# Tuning a nanobody against prefoldin subunit beta

A lone methionine sits among the leucines, glutamines, tyrosines and charged residues of a mostly helical site on prefoldin subunit beta from an Archaeoglobi archaeon. This protein is the target, and the binder is a nanobody. None of these designs has been made or tested; every structure and binding outcome is computed.

Target sequence: MAARELSPELQHRLQQLQQIYNQLQALISQKTQIELMLRETENALRELEKLGDDAEVYKNLGSIMLRVEKKKLEDELREKKEDLEVRVKTLERQEKKLQERYRTLEEQIRSSMGLGAPSGG

Starting nanobody: EVQLVESGGGQVETGGSLRLSCQASGSISGIILMAWFRQRPGKEREFVATIFPATGLTTYGSSVKGRFTISRDNAKSTVYLQMNSLKPEDTAVYYCYAYYNGNESWGQGTQVTVSS

Here is the predicted structure of the unmutated complex.
């Protein structure tokens, strides 16, 4: 006994929902990574502020550690912090836009299933 | 690919209750919608209930609204259909459905018979 297929219109909307879901998951992952980098930068700035102006500080470049001036490192980290904050805000706006599209498409799929006023939750 | 196995069908008297289960296995992380459909004798398959796993949003067909409840146990990758206040017109083969990664899967169906 062959199962009834959903309408082509419903299948198309389900494909769209899948695409938005995948995009949203990727964007949330990217935002989480940037937020972690931002927190690490903020922590480094807080620790540097505890040190005296003449403190010896080192920058980790992976294979080497490079001595730098505290003031110069603070300036670099503040600049990095500002860049990361802008990137987080951009990702937040994109996330809100995708969430809105996701919800709208969910409602369209519910309507396409012929269900008047569903009981939501 | 996703495989669906229904269980919980059987015979029950009017006014009784049954709980159907649909266990999904395979590549289940891509499932964005699960649903129950039914086919009554001599009728076309009709929508019963759906759940969107990401949001928990549920929707019901008008003939079962208020009597049936769809739910999901994420830990067991299982969707349930709690059917209360059953009527003879609920007699049907009930099918589980999943949409995932551009594909769809149907279960084999489980018979529900409501006697008067």
């Amino acid at each position: 006994m062959a199962a009834r297929e959903l309408s082509p219109e419903l299948q198309h909307r389900l494909q769209q929902l899948q695409q938005i879901y995948n995009q949203l998951q990727a964007l949330i992952s990217q935002k989480t990574q940037i937020e972690l980098m931002l927190r690490e930068t903020e922590n480094a700035l807080r620790e540097l502020e505890k040190l005296g102006d003449d403190a010896e500080v080192y920058k980790n470049l992976g294979s080497i550690m490079l001595r730098v001036e505290k003031k110069k490192l603070e300036d670099e980290l503040r600049e990095k912090k500002e860049d990361l904050e802008v990137r987080v805000k951009t990702l937040e706006r994109q996330e809100k836009k995708l969430q809105e599209r996701y919800r709208t498409l969910e409602e369209q799929i519910r309507s396409s299933m012929g269900l008047g006023a569903p009981s939501g939750g | 690919e996703v495989q669906l196995v229904e269980s919980g069908g059987g015979q029950v008297e009017t006014g009784g209750s049954l709980r159907l289960s649909c266990q999904a296995s395979g590549s289940i992380s891509g499932i964005i919608l699960m649903a129950w459909f039914r086919q009554r004798p001599g009728k076309e398959r009709e929508f019963v209930a759906t759940i969107f796993p990401a949001t928990g949003l549920t929707t019901y067909g008008s003939s079962v609204k208020g009597r049936f409840t769809i739910s999901r146990d994420n830990a067991k990758s299982t969707v349930y259909l709690q059917m209360n206040s059953l009527k003879p017109e609920d007699t049907a083969v009930y099918y589980c459905y999943a949409y995932y990664n551009g594909n769809e899967s149907w279960g084999q169906g489980t018979q529900v018979t409501v006697s008067s």

Residues are numbered sequentially along each chain, not by an antibody scheme. Mutations are always in the binder, and each variant is compared with its parent, the best design so far.

## F to L at position 52 and L to D at position 57

Both residues lie in CDR2, the second binding loop. Their contacts are unknown, since the starting design has no reliable placement on the target. Is the predicted binder better, worse or equivalent?

Result: Worse. The variant also lacks a reliable placement, so contacts cannot explain the loss.

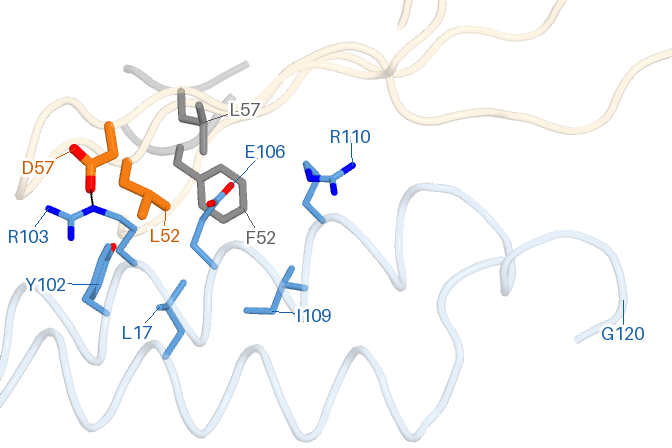
Positions 52 (F to L) and 57 (L to D), with old side chains gray, new ones orange, and target residues, including L17, E106 and R110, blue. Only one of the repeated predictions is pictured each time, with dashes for its possible hydrogen bonds; a bond that most other predictions lack is treated as absent in the text.

## E to Y at position 104

An aromatic ring replaces a CDR3 acid with no known partners. Is this likely to make the binder stickier?

Result: No, likely unchanged. No convincing binding arrangement emerges, and the parent stays.

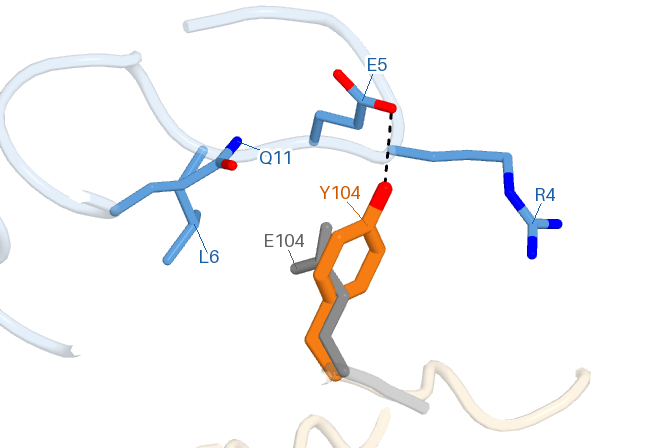
E to Y at position 104, with target R4, E5, L6 and Q11.

## I to L at position 32 and L to Y at position 33

These CDR1 mutations reshape one aliphatic side chain and make its neighbour aromatic; neither has established contacts. Do they bring stronger predicted binding?

Result: No, predicted binding weakens. The complex remains too uncertain to suggest why.

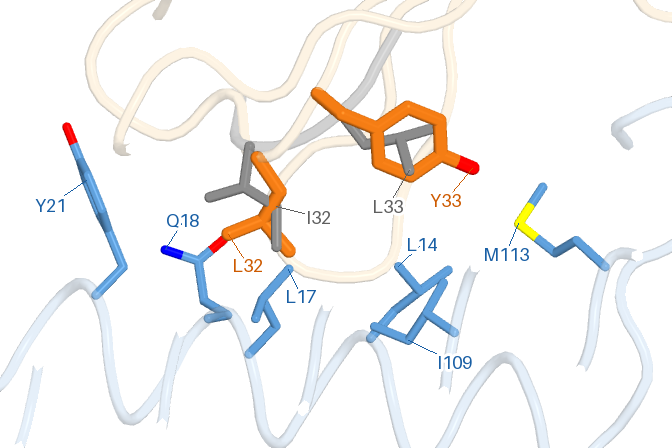
Positions 32 (I to L) and 33 (L to Y), with target L14, L17, Q18 and Y21.

## T to S at position 59 and Y to N at position 100

CDR2 loses a methyl group, and CDR3 trades a ring for a small amide. Neither old residue has defined partners. Is predicted binding diminished?

Result: No, it is greatly enhanced in the prediction, and this variant becomes the parent. The nanobody now takes a credible position. Its S59 rests against target R110 and hydrogen-bonds to that residue's backbone, while its N100 only grazes target Q18. Smaller side chains may remove an obstruction, but neither mutation can be credited alone.

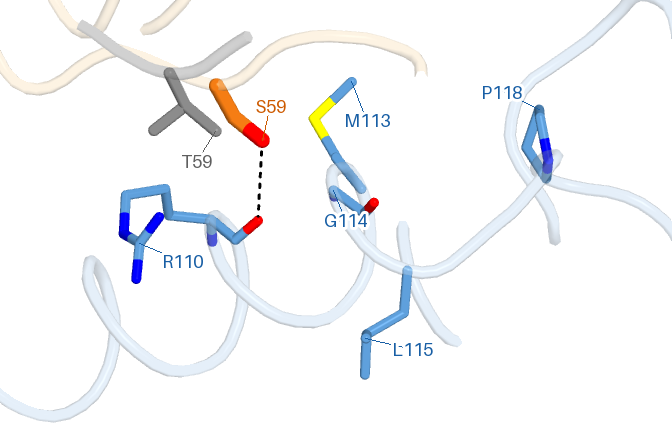
T to S at position 59, with target R110, M113 and G114.

## N to D at position 101

In CDR3, N101 lies against target Q18 and hydrogen-bonds to it through both backbone and side chain. It also bonds to target N22. Should the variant keep, gain or lose binding?

Result: It is likely to lose binding. D101 retains the backbone bond and packing but loses both side-chain bonds, plausibly because aspartate lacks the amide's hydrogen donor. Among other shifts, binder S59 loses its bond to target R110.

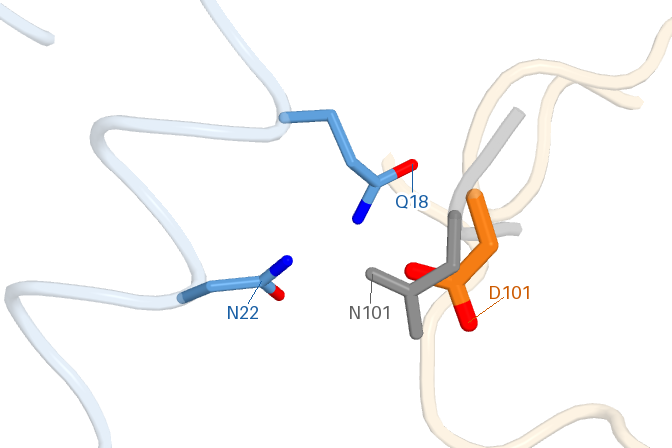
N to D at position 101, with target Q18 and N22.

## F to Y at position 52

This adds a hydroxyl to a CDR2 ring nestled among target L17, E106, I109 and R110. Is the predicted binder better, worse or equivalent?

Result: Far worse, with no dependable placement left. The ring probably occupies a snug, largely nonpolar space that offers a hydroxyl neither room nor a partner.

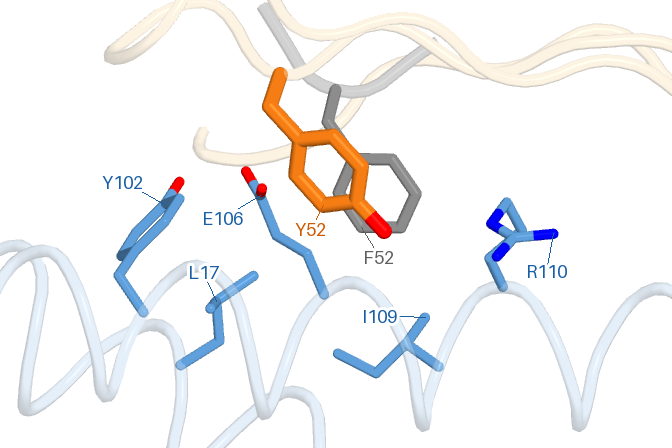
F to Y at position 52, with target L17, E106, I109 and R110.

## S to A at position 59

S59 in CDR2 touches target R110 and bonds to its backbone. Is removing the hydroxyl likely to make the binder stickier?

Result: No, likely unchanged, so serine stays. A59 loses the hydrogen bond but still touches R110, suggesting that this bond contributes little.

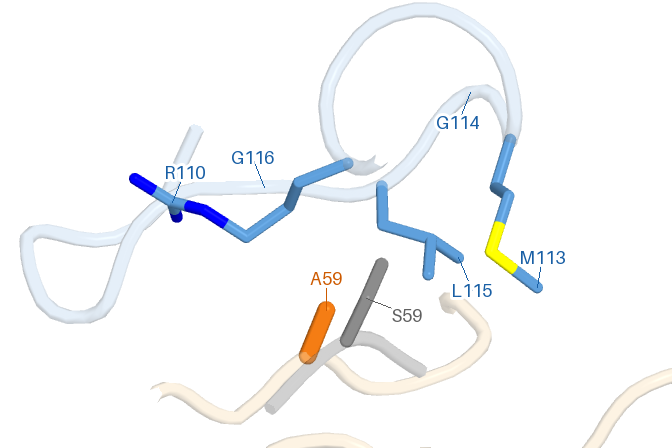
S to A at position 59, with target R110, M113 and G114.

## Y to N at position 99

Y99 in CDR3 lies against L14 and Q15 on a target helix. Does asparagine bring stronger predicted binding?

Result: No, predicted binding weakens sharply, and the complex becomes uncertain. A short polar amide presumably cannot cover the target leucine as a broad ring does.

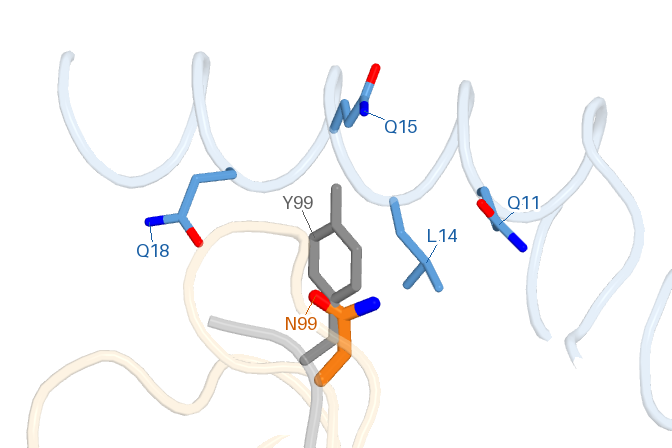
Y to N at position 99, with target Q11, L14, Q15 and Q18.

## G to R at position 102 and E to D at position 104

In CDR3, G102 brushes target Q18, and E104 sits near the similarly charged target E5. Is predicted binding diminished?

Result: Yes, severely, and the nanobody can no longer be placed with confidence. Arginine may crowd the interface or disturb a turn that needs glycine, while aspartate shortens the reach of the acid. Their effects cannot be separated.

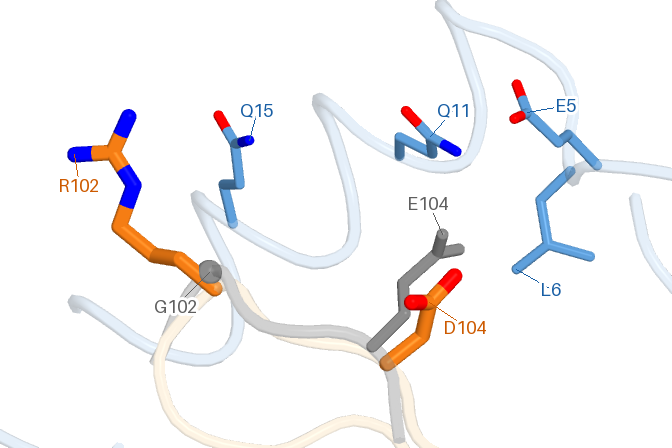
Positions 102 (G to R) and 104 (E to D), with target E5, L6, Q11 and Q15.

## N to F at position 101

A nonpolar ring replaces the CDR3 amide that bonds to target Q18 and N22. Is the variant expected to keep, gain or lose binding?

Result: It is likely to lose binding. F101 keeps only the backbone bond to Q18. Both phenylalanine and aspartate forfeit the side-chain bonds, which suggests that this polar patch prefers an amide.

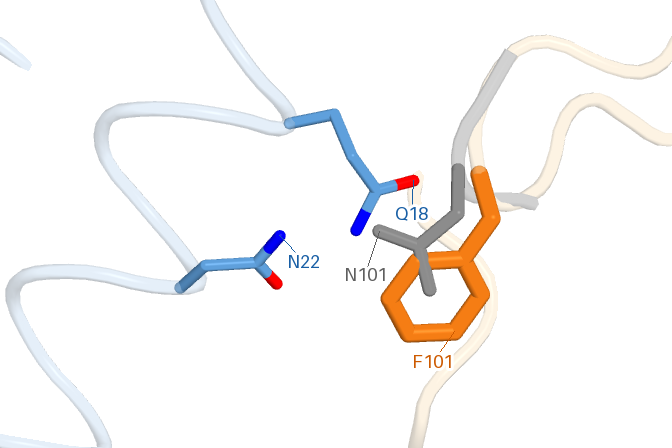
N to F at position 101, with target Q18 and N22.

## T to N at position 55

T55 in CDR2 presses against target E106 and hydrogen-bonds to it. Is the predicted binder better, worse or equivalent?

Result: Worse. N55 keeps a hydrogen bond but loses the packing, and the nanobody shifts on the target. Threonine's compact, branched shape may matter for seating the loop.

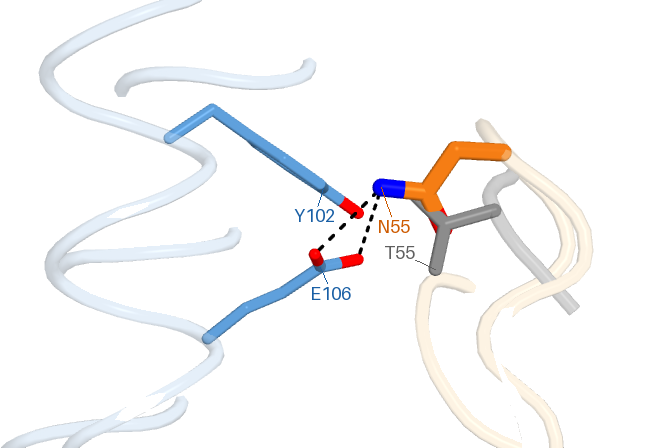
T to N at position 55, with target Y102 and E106.

## A to Y at position 54

The methyl group of A54 in CDR2 meets target Y102. Is a much larger side chain likely to make the binder stickier?

Result: Yes, likely stickier, and this variant becomes the parent. Y54 reaches target Y21 and L24 as well as Y102, which binder T55 now also touches. The ring appears to cover unused nonpolar surface, bridging two helical stretches.

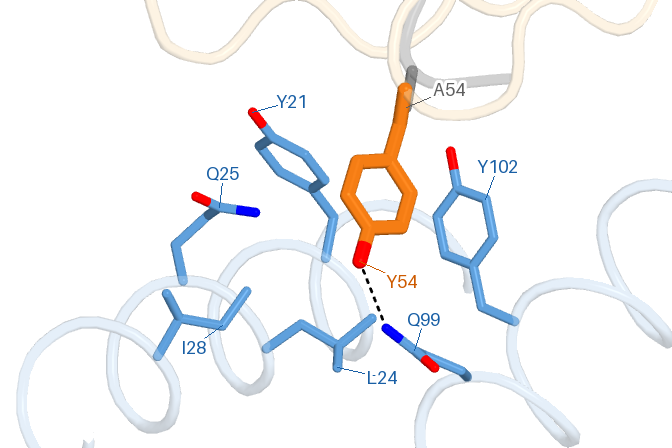
A to Y at position 54, with target Y21, L24 and Y102.

## L to V at position 33 and Y to A at position 54

L33 in CDR1 contacts target L14, while Y54 in CDR2 spans target Y21, L24 and Y102. Does shrinking both bring stronger predicted binding?

Result: No, predicted binding weakens greatly. V33 still meets L14, but A54 no longer reaches L24. Binder S29 loses its backbone bond to target Y21, and binder N101 loses its packing against target Q18 and its bond to N22. Removing the tyrosine probably explains part of the drop; valine's share is not isolated.

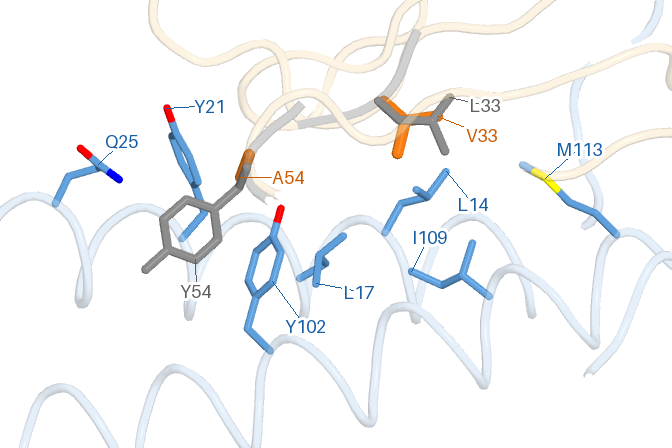
Positions 33 (L to V) and 54 (Y to A), with target L14, Y21 and Y102.

## L to A at position 57 and E to Q at position 104

L57 in CDR2 leans on target E106 and R110. E104 in CDR3 touches target E5 and Q11 and bonds to the backbone of target L6. Is predicted binding diminished?

Result: No, it is about the same, and the parent stays. A57 retains only R110, and Q104 only Q11. Relief from repulsion with E5 may offset the lost contacts, or those contacts may matter little.

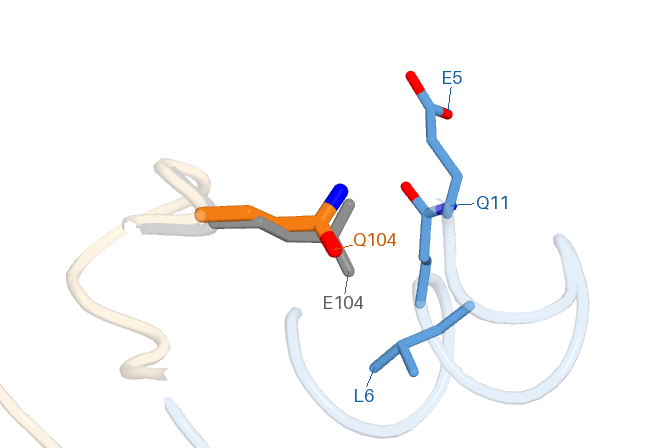
E to Q at position 104, with target E5, L6 and Q11.

## I to V at position 28 and L to A at position 57

I28 in CDR1 has no lasting contact with the target; L57 touches target E106 and R110. Should the variant keep, gain or lose binding?

Result: It is likely to keep it, leaving the parent in place. V28 likewise finds no steady partner, and A57 keeps R110. Binder N101 loses its side-chain bond to target Q18, so that particular bond may be dispensable.

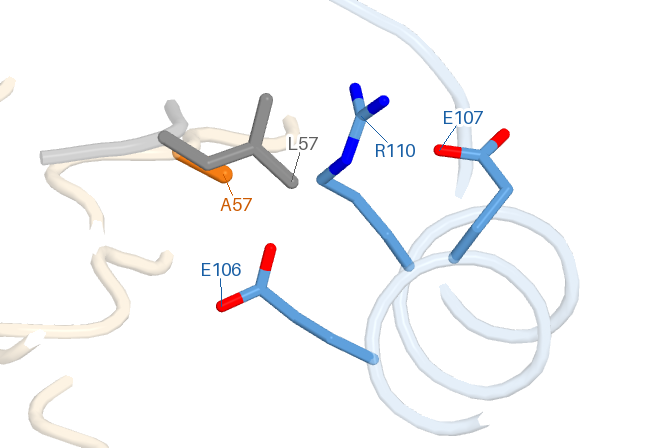
L to A at position 57, with target E106, E107 and R110.

## L to A at position 57

Only the CDR2 leucine resting on target E106 and R110 changes here. Is the predicted binder better, worse or equivalent?

Result: Equivalent, so leucine stays. A57 gives up E106, and binder E104 loses contact with target Q11. Leucine's extra bulk seems unnecessary, implying that the mutations earlier paired with this one are also roughly neutral.

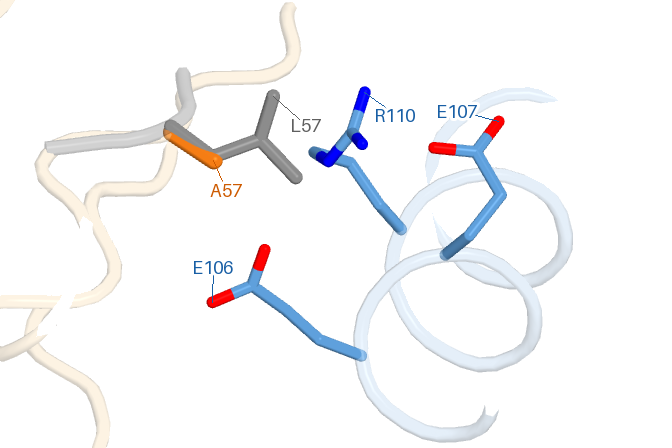
The single mutation L to A at position 57, with target E106, E107 and R110.

## The best design and what the target wants

The best design carries A to Y at position 54, T to S at position 59 and Y to N at position 100. Its predicted binding is far better than that of the start, although confidence in the modelled interface is only moderate.

Final sequence: EVQLVESGGGQVETGGSLRLSCQASGSISGIILMAWFRQRPGKEREFVATIFPYTGLTSYGSSVKGRFTISRDNAKSTVYLQMNSLKPEDTAVYYCYAYNNGNESWGQGTQVTVSS

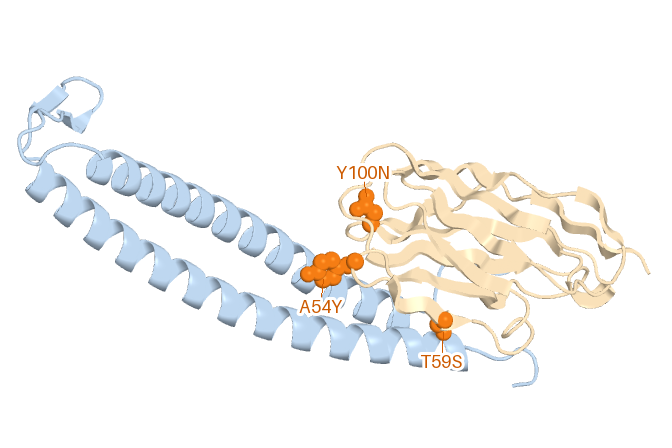
The final complex, with the target pale blue, the binder pale orange and side chains that differ from the start as orange spheres.

The predictions favor aromatic side chains against the target's helices: binder F52 against L17 and I109, Y54 across Y21, L24 and Y102, and Y99 over L14 and Q15. Binder I32 and L33 add nonpolar contact with target L14, though neither is varied alone. Binder F47 and T50 cover the methionine, target M113, and binder F37 and Y97 meet target L6; their importance is untested.

At polar contacts, the predictions favor a compact threonine at position 55 for target E106 and an amide at 101 for target Q18 and N22. They also favor the smaller pair at binder positions 59 and 100, with alanine serving as well as serine at 59. Alanine at 57 is tolerated, alone or with valine at 28 or glutamine at 104.

The changes predicted to be most harmful are adding a hydroxyl at 52, replacing the ring at 99 with asparagine, shrinking 33 and 54 together, and pairing arginine at 102 with aspartate at 104.